# Nanobody interface review: CutA

The target is the periplasmic divalent cation tolerance protein CutA.

Target sequence: MEANIIFTTVPNKEVGDQIANYLVKHKLAACVNILPTVTSIYKWKGKVQKEEELLLMIKSIKQLNVASFEAIKNIHPYDTPEIITVEINDGDPAYLNWISTIIE

Starting nanobody, numbered sequentially along the chain like the target: QVQLVESGGGLVQPGGSLRLSCAASGFTFSKYAMNWYRQVPGQGLEWVTSINTRGYTFYADSVKGRFTVSRDNPKSTVSLQMNSLKPEDTGVYYCMAGRGSHLREKHWGQGTQVTVSS

Structure prediction before any mutation:
Amino acid sequence: MEANIIFTTVPNKEVGDQIANYLVKHKLAACVNILPTVTSIYKWKGKVQKEEELLLMIKSIKQLNVASFEAIKNIHPYDTPEIITVEINDGDPAYLNWISTIIE
Amino acid sequence: QVQLVESGGGLVQPGGSLRLSCAASGFTFSKYAMNWYRQVPGQGLEWVTSINTRGYTFYADSVKGRFTVSRDNPKSTVSLQMNSLKPEDTGVYYCMAGRGSHLREKHWGQGTQVTVSS
């Protein structure tokens, strides 16, 4: 069982809540953290842009990534949402085992 | 030439209803998420609702259960049905078409006034 974190950014708390609740209810994530404020800085049409967003940290397992990416894309208000993952290389065994129970 | 034109605003009593419409031209409407914002007197610009390109909807907590957003891609329009209106819903309502990562491409309408008053 390979635990990982999926990251996606959302424009406000209401959108974050809807995505997070969907993922947990449908057993695509064990836990979702919603971090209140990030500043997204990027270049668009030659200019540096700044947007205030929220960050979702989605704790799940790699086997569910494709289904989770599809769910997020279908719900997300952006047509090209940020959806990236990082592996969890180590952690408290009890917590990591708990994440695995979403497929049981 | 990108253009968004809101209509349907007006004066209504508390508890009443209004239906706003936003007609879009100059871009491929079906590729844009559509959004409603409002400028409430004494407050900044406030997000009200969004509808993504697949029809999934989002609402600010203050309007859930009272407002319904919908889109008609063949007619290039987005609509906002506003029921059970309250004085605090008074403001200028803007539609916004957004696209891309972080919603980086935004086009704004000119706004339509909604006044809820006894």
């Amino acid at each position: 069982m390979e635990a990982n974190i999926i990251f996606t950014t959302v424009p406000n708390k209401e959108v974050g809540d809807q995505i997070a609740n969907y993922l947990v209810k449908h057993k695509l994530a064990a836990c979702v953290n919603i971090l209140p404020t990030v500043t997204s800085i990027y270049k668009w049409k030659g200019k540096v842009q700044k947007e205030e967003e929220l960050l979702l940290m989605i704790k799940s397992i790699k086997q569910l990534n494709v289904a989770s990416f599809e769910a997020i894309k279908n719900i997300h208000p952006y047509d090209t949402p940020e959806i990236i993952t990082v592996e969890i290389n180590d952690g408290d065994p009890a917590y990591l085992n708990w994440i695995s129970t979403i497929i049981e | 030439q990108v253009q968004l034109v809101e209509s349907g605003g007006g004066l209504v009593q508390p508890g009443g209803s209004l239906r706003l419409s936003c007609a879009a031209s100059g871009f491929t409407f079906s590729k844009y998420a559509m959004n409603w914002y409002r400028q409430v007197p004494g407050q900044g610009l406030e997000w009200v609702t969004s509808i993504n390109t697949r029809g999934y909807t989002f609402y600010a907590d203050s309007v859930k259960g009272r407002f319904t957003v919908s889109r008609d891609n063949p007619k290039s329009t987005v609509s906002l049905q506003m029921n059970s209106l309250k004085p605090e819903d008074t403001g200028v309502y803007y539609c916004m078409a957004g696209r891309g990562s972080h919603l980086r491409e935004k086009h704004w309408g000119q706004g339509t006034q909604v006044t809820v008053s006894s």

Nothing here was tested in the lab: all structures and effects on binding are predictions.

## The CDR2 and CDR3 surfaces

Following Y56E and Y59R, the target is predicted to be bound far worse than by the reference, which for now is the starting design. Both mutations are in CDR2, where Tyr56 rests against target Ile75 and Tyr59 only grazes target Glu14. The mutant has no reliable pose. Glutamate may be a poor neighbour for isoleucine, but either mutation could be responsible.

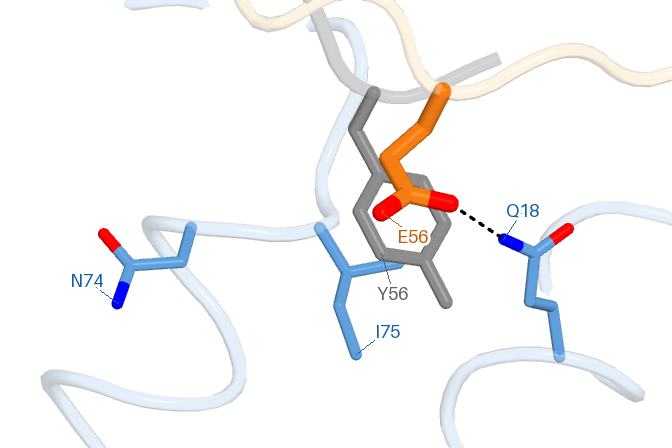
Y56E near target Gln18, Asn74 and Ile75, with the old side chain gray, the new one orange and target residues blue. In every panel, a dashed line is a polar contact in that particular model; only those that persist from model to model count as bonds in the text.

The predicted effect of F58W with L103P is much weaker engagement than the reference. Phe58 in CDR2 lies on target Val15, Gln18, Ile75 and Pro77, while Leu103 in CDR3 meets target Tyr78. No dependable complex emerges. Tryptophan could crowd its site, or proline could distort the loop.

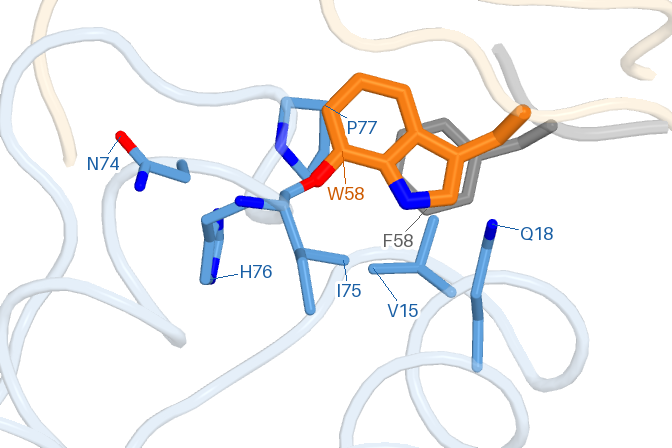
F58W beside target Val15, Gln18 and Asn74 through Pro77.

The L103R, E105D mutant is expected to bind about as tightly as the reference. In CDR3, Arg103 keeps leucine's contact with target Tyr78 and adds a salt bridge to target Glu51. Asp105 sits against target Trp44 as glutamate did. The new charge pair brings no net benefit, so the reference stays.

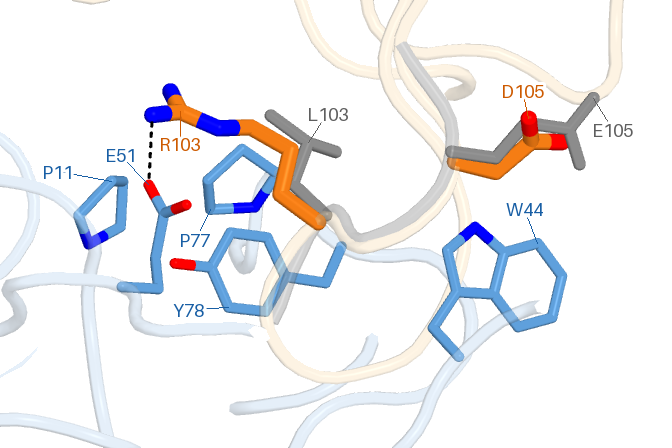
L103R and E105D with target Pro11, Trp44, Glu51, Pro77 and Tyr78.

If the binder takes on Y56L and G100Y, its predicted engagement is severely impaired. The aromatic ring against target Ile75 is removed, and a large side chain appears at Gly100 in CDR3, whose backbone hydrogen-bonds to target Asp79. The mutant cannot be placed with confidence. That close backbone approach may leave little room for tyrosine.

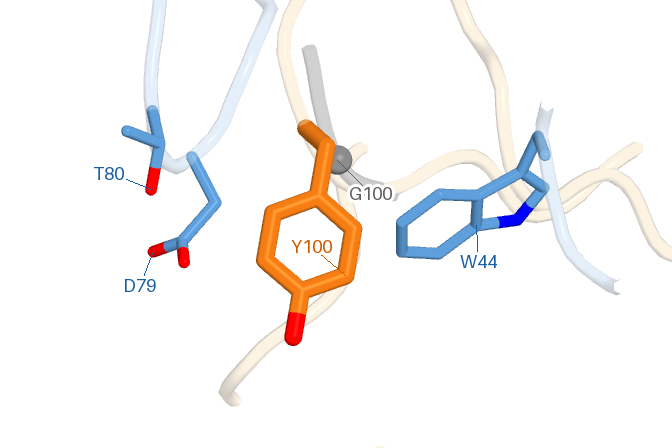
G100Y near target Trp44, Asp79 and Thr80.

With F58Y and G100T, the target is predicted to be held far more weakly than by the reference. The binder adds a hydroxyl to the ring lying on target Val15 and Ile75, and a branched side chain where it meets target Asp79. The pose is again unreliable. Losing Gly100 is a shared suspect with the previous mutant, though neither isolates it.

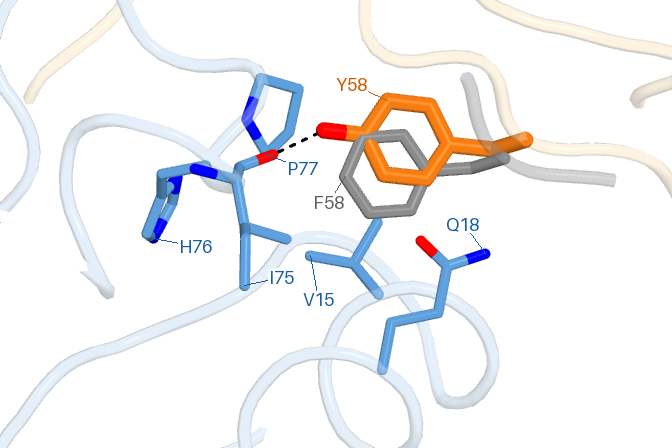
F58Y among target Val15, Gln18, Ile75, His76 and Pro77.

## Around the target's Lys73–Thr80 segment

The computed effect of N52S leaves engagement comparable to the reference, which is retained. Asn52 in CDR2 hydrogen-bonds to the target backbone at Asn74, Ile75 and His76, where a helix ends, and touches Pro77. The shorter serine hardly reaches them. Binder Ala33 now contacts target Pro77, while binder Arg104 loses its backbone bond to target Trp44. Asparagine's hydrogen bonds appear dispensable when the replacement is small and polar.

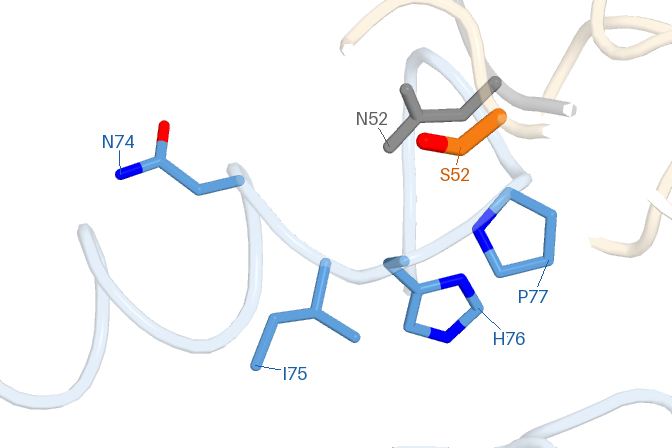
N52S facing target Asn74, Ile75, His76 and Pro77.

The N52D mutant is predicted to be a much looser binder than the reference. It has no trustworthy pose, although aspartate is nearly the shape of asparagine. The end of a helix typically exposes carbonyl oxygens, and a negative side chain with no hydrogen to donate would suit them badly. Serine may be tolerated because it avoids that conflict.

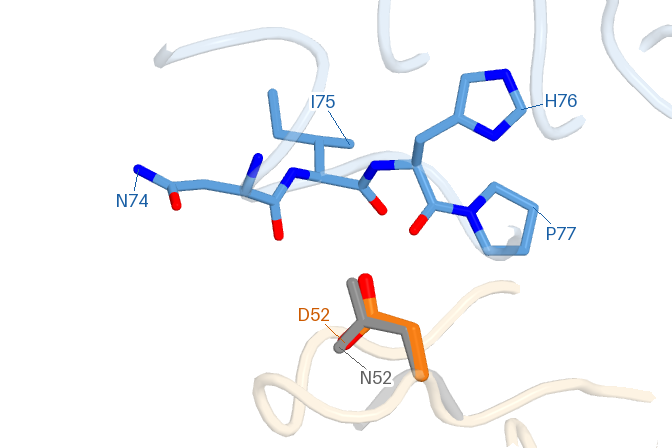
N52D laid onto the reference pose, beside target Asn74 through Pro77.

If the binder adopts R54K and S101Y, its modelled engagement is impaired. Arg54 in CDR2 hydrogen-bonds to the backbone of target Lys73 and leans on Asn74, whereas lysine bonds to Asn74 instead. In CDR3, Tyr101 keeps serine's contact with target Thr80 and adds a bond between their backbones. The lost link to Lys73 might outweigh that gain, but the mutations are not separated.

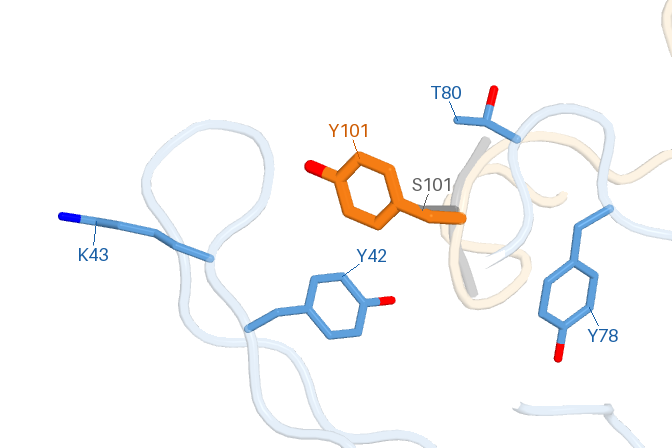
S101Y with target Tyr42, Lys43, Tyr78 and Thr80.

Following Y56F and F58A, the target is expected to be bound about as well as by the reference, and neither mutation is kept. Phe56 covers target Asn74 as well as Ile75, while Ala58 gives up most of the old ring's contact and just brushes target Val15 and Gln18. Binder Arg54 gains a salt bridge to target Glu70, though it also presses against the like-charged Lys73. These gains may offset the missing ring.

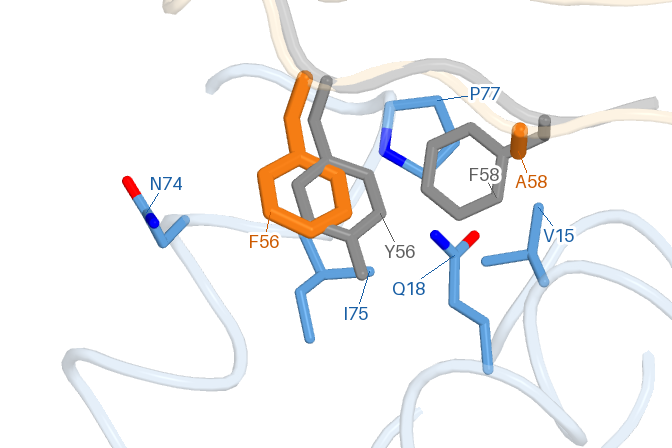
Y56F and F58A with target Val15, Gln18, Asn74, Ile75 and Pro77.

## CDR1 and CDR3 at the target's loops and strands

The predicted effect of A33W with R99L is improved engagement, and this mutant becomes the reference. Ala33 in CDR1 scarcely reaches target Pro77, but tryptophan spans Pro11, Pro77 and Tyr78, whose rings suit a broad aromatic face. Leu99 in CDR3 stays against target Asp79 without arginine's salt bridge. Binder His102 gains contact with target Glu82 and a backbone bond to Tyr42, binder Leu103 reaches target Pro11, and binder Glu105 leaves target Trp44. Filling the space at position 33 is a plausible cause, although the mutations arrive together.

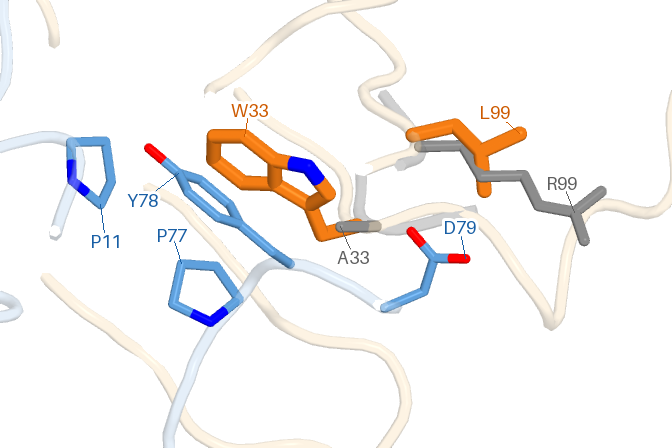
A33W and R99L against target Pro11, Pro77, Tyr78 and Asp79.

The G100K, H102M mutant is predicted to bind far more loosely than the new reference. Besides replacing the glycine at target Asp79, it removes CDR3's His102, which hydrogen-bonds to target Thr9, Glu53 and Glu82 and lies against Tyr42. No credible pose is found. Methionine cannot reproduce those side-chain bonds, and lysine may not fit at position 100.

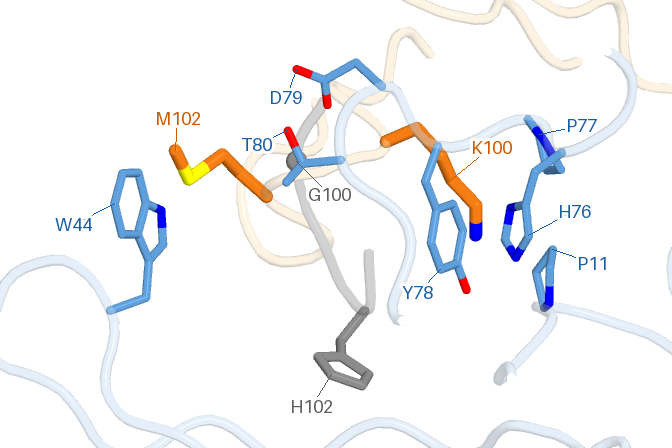
H102M and G100K laid onto the reference pose, with target Pro11, Trp44 and His76 through Thr80.

If the binder takes on L99Y and R104F, its engagement is expected to fall sharply. Leu99 adjoins target Asp79, while Arg104, also in CDR3, lies along target Tyr42 and Trp44 and bonds to Trp44 through its backbone. The resulting pose is uncertain. Rigid rings may fit these sites less readily than flexible chains, but the cause is unresolved.

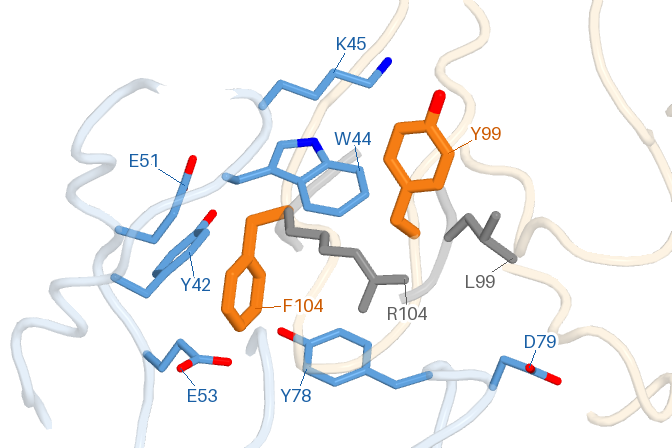
R104F and L99Y with target Tyr42, Trp44, Lys45, Glu51, Glu53, Tyr78 and Asp79.

## Polar contacts and neighbouring side chains

Following R54D, the target is predicted to be bound far worse than by the reference. Binder Arg54 hydrogen-bonds to target Asn74 and the backbone of Lys73, and with aspartate there is no convincing complex. As at position 52, this helix end seems to reject an acid. Aspartate also lacks arginine's reach and its hydrogen-bond donors.

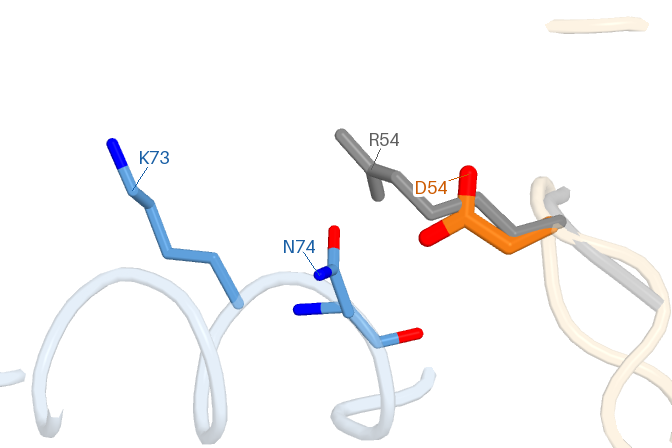
R54D laid onto the reference pose, next to target Lys73 and Asn74.

The modelled effect of H102N is greatly reduced engagement relative to the reference. Asparagine is polar, yet the mutant finds no stable placement in the prediction. The site probably needs histidine's particular geometry, a ring that lies against target Tyr42 while bonding to Thr9, Glu53 and Glu82. That would also fit the earlier result with methionine.

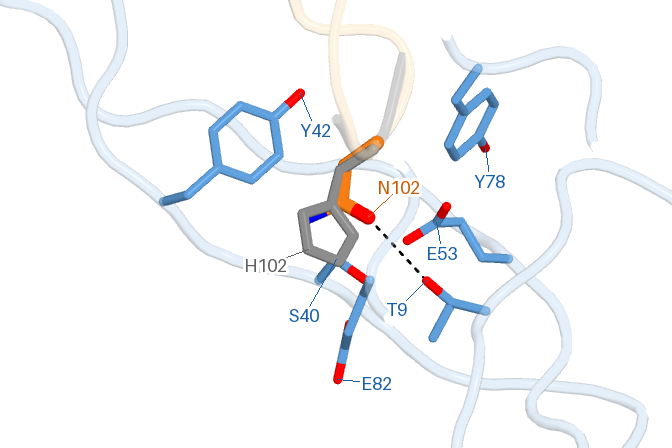
H102N among target Thr9, Ser40, Tyr42, Glu53, Tyr78 and Glu82.

The L103G mutant is predicted to bind more tightly than the reference and takes its place. Leucine touches target Pro11, Glu51 and Tyr78, while glycine barely meets Tyr78, and binder His102 loses its backbone bond to target Tyr42. The contacts do not explain the gain. Glycine may let CDR3 settle with less strain.

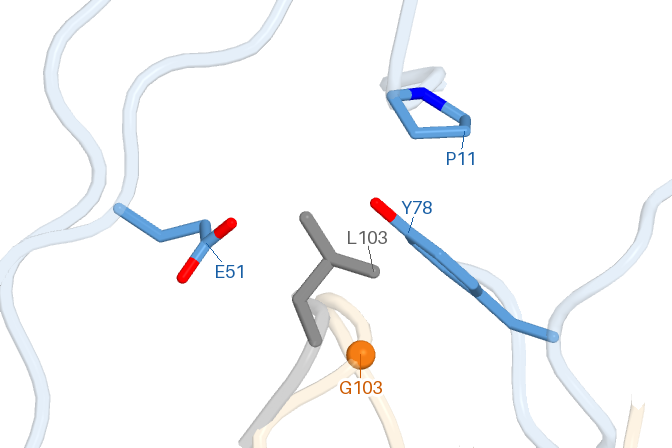
L103G near target Pro11, Glu51 and Tyr78.

## CDR1 and CDR2 beside the target's helices

If the binder acquires K31R and Y56R, its predicted engagement is enhanced, and both mutations are carried into the reference. Position 31 in CDR1 only skims target Asp79 with either residue. Arg56 keeps tyrosine's contact with target Ile75, gives up that with Asn74 and adds a hydrogen bond to Gln18. Binder Asn52 loses its bond to the backbone of target His76. Arginine's long stem and polar tip suit the Ile75 and Gln18 pairing, making position 56 the likelier contributor, though it is not tested alone.

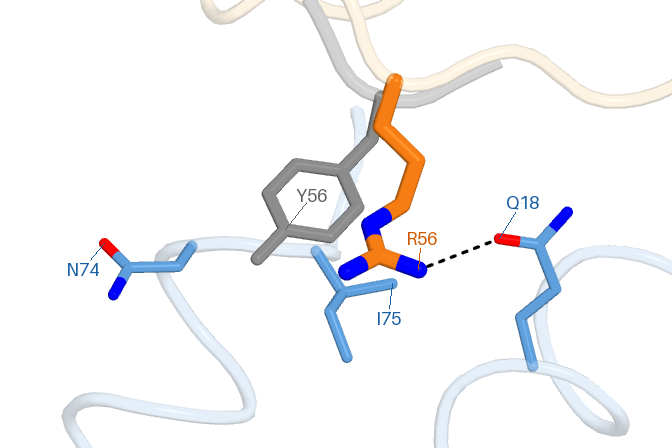
Y56R beside target Gln18, Asn74 and Ile75.

With N52L and R104V, the target is expected to be held far less well than by the reference. Leucine cannot make Asn52's hydrogen bonds to the target backbone at Asn74 and Ile75, and valine is probably too short to follow Arg104 along target Tyr42 and Trp44. With no reliable pose, the loss cannot be assigned to either.

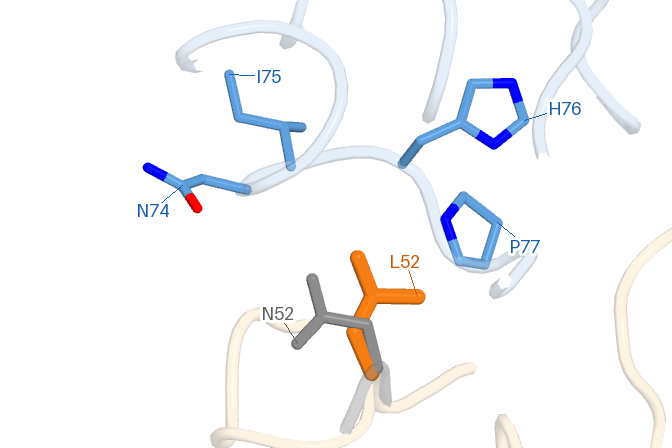
N52L laid onto the reference pose, facing target Asn74 through Pro77.

The predicted effect of W33V is much weaker engagement than the reference. Valine still touches target Pro77 but no longer reaches Pro11 or Tyr78, and binder Asn52 loses its own contact with Pro77. This mutation isolates position 33 and suggests that a small hydrophobic side chain cannot replace tryptophan's breadth.

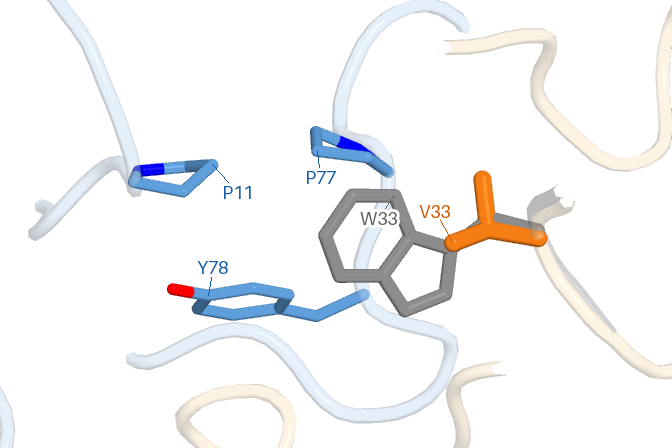
W33V against target Pro11, Pro77 and Tyr78.

## The interface as a whole

The best design carries K31R, A33W, Y56R, R99L and L103G. It has a confidently modelled interface and is predicted to bind far better than the starting nanobody.

Final sequence: QVQLVESGGGLVQPGGSLRLSCAASGFTFSRYWMNWYRQVPGQGLEWVTSINTRGRTFYADSVKGRFTVSRDNPKSTVSLQMNSLKPEDTGVYYCMAGLGSHGREKHWGQGTQVTVSS

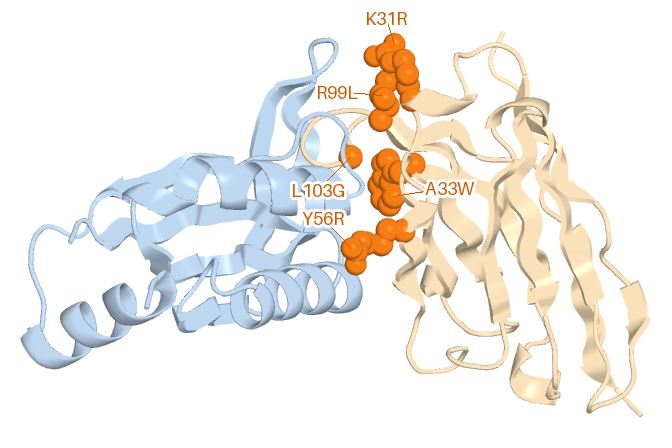
The whole final complex, with the target pale blue, the binder pale orange and side chains that differ from the start as orange spheres.

The predictions favor a broad aromatic side chain at binder position 33, covering target Pro11, Pro77 and Tyr78, and histidine at 102, beside target Tyr42, Glu53 and Glu82. At the target's Lys73–Ile75 helix end, they favor a small neutral polar residue at 52 and arginine at 54. Each of these positions is probed by a mutation made alone, as is 103, where glycine is preferred to leucine.

Evidence from paired mutations is less direct. It supports arginine at binder position 56 between target Gln18 and Ile75, glycine at 100 against Asp79, and arginine at 104 along Tyr42 and Trp44. Leucine is acceptable at 99. Phe58 covers target Val15 and Ile75, though alanine is tolerated there alongside Y56F. The binder's framework adds Trp47 against target Asn12 and Glu14, and salt bridges join binder Lys64 to target Glu14 and binder Lys106 to target Glu51. None of these last residues is varied.

The predictions argue against aspartate at binder positions 52 and 54, shrinking Trp33 and replacing His102, and more tentatively against any side chain at 100 or a larger ring at 58. Extra contacts alone are a poor guide: at 103, a mutant with a new salt bridge only matches its reference, while removing the side chain improves predicted binding.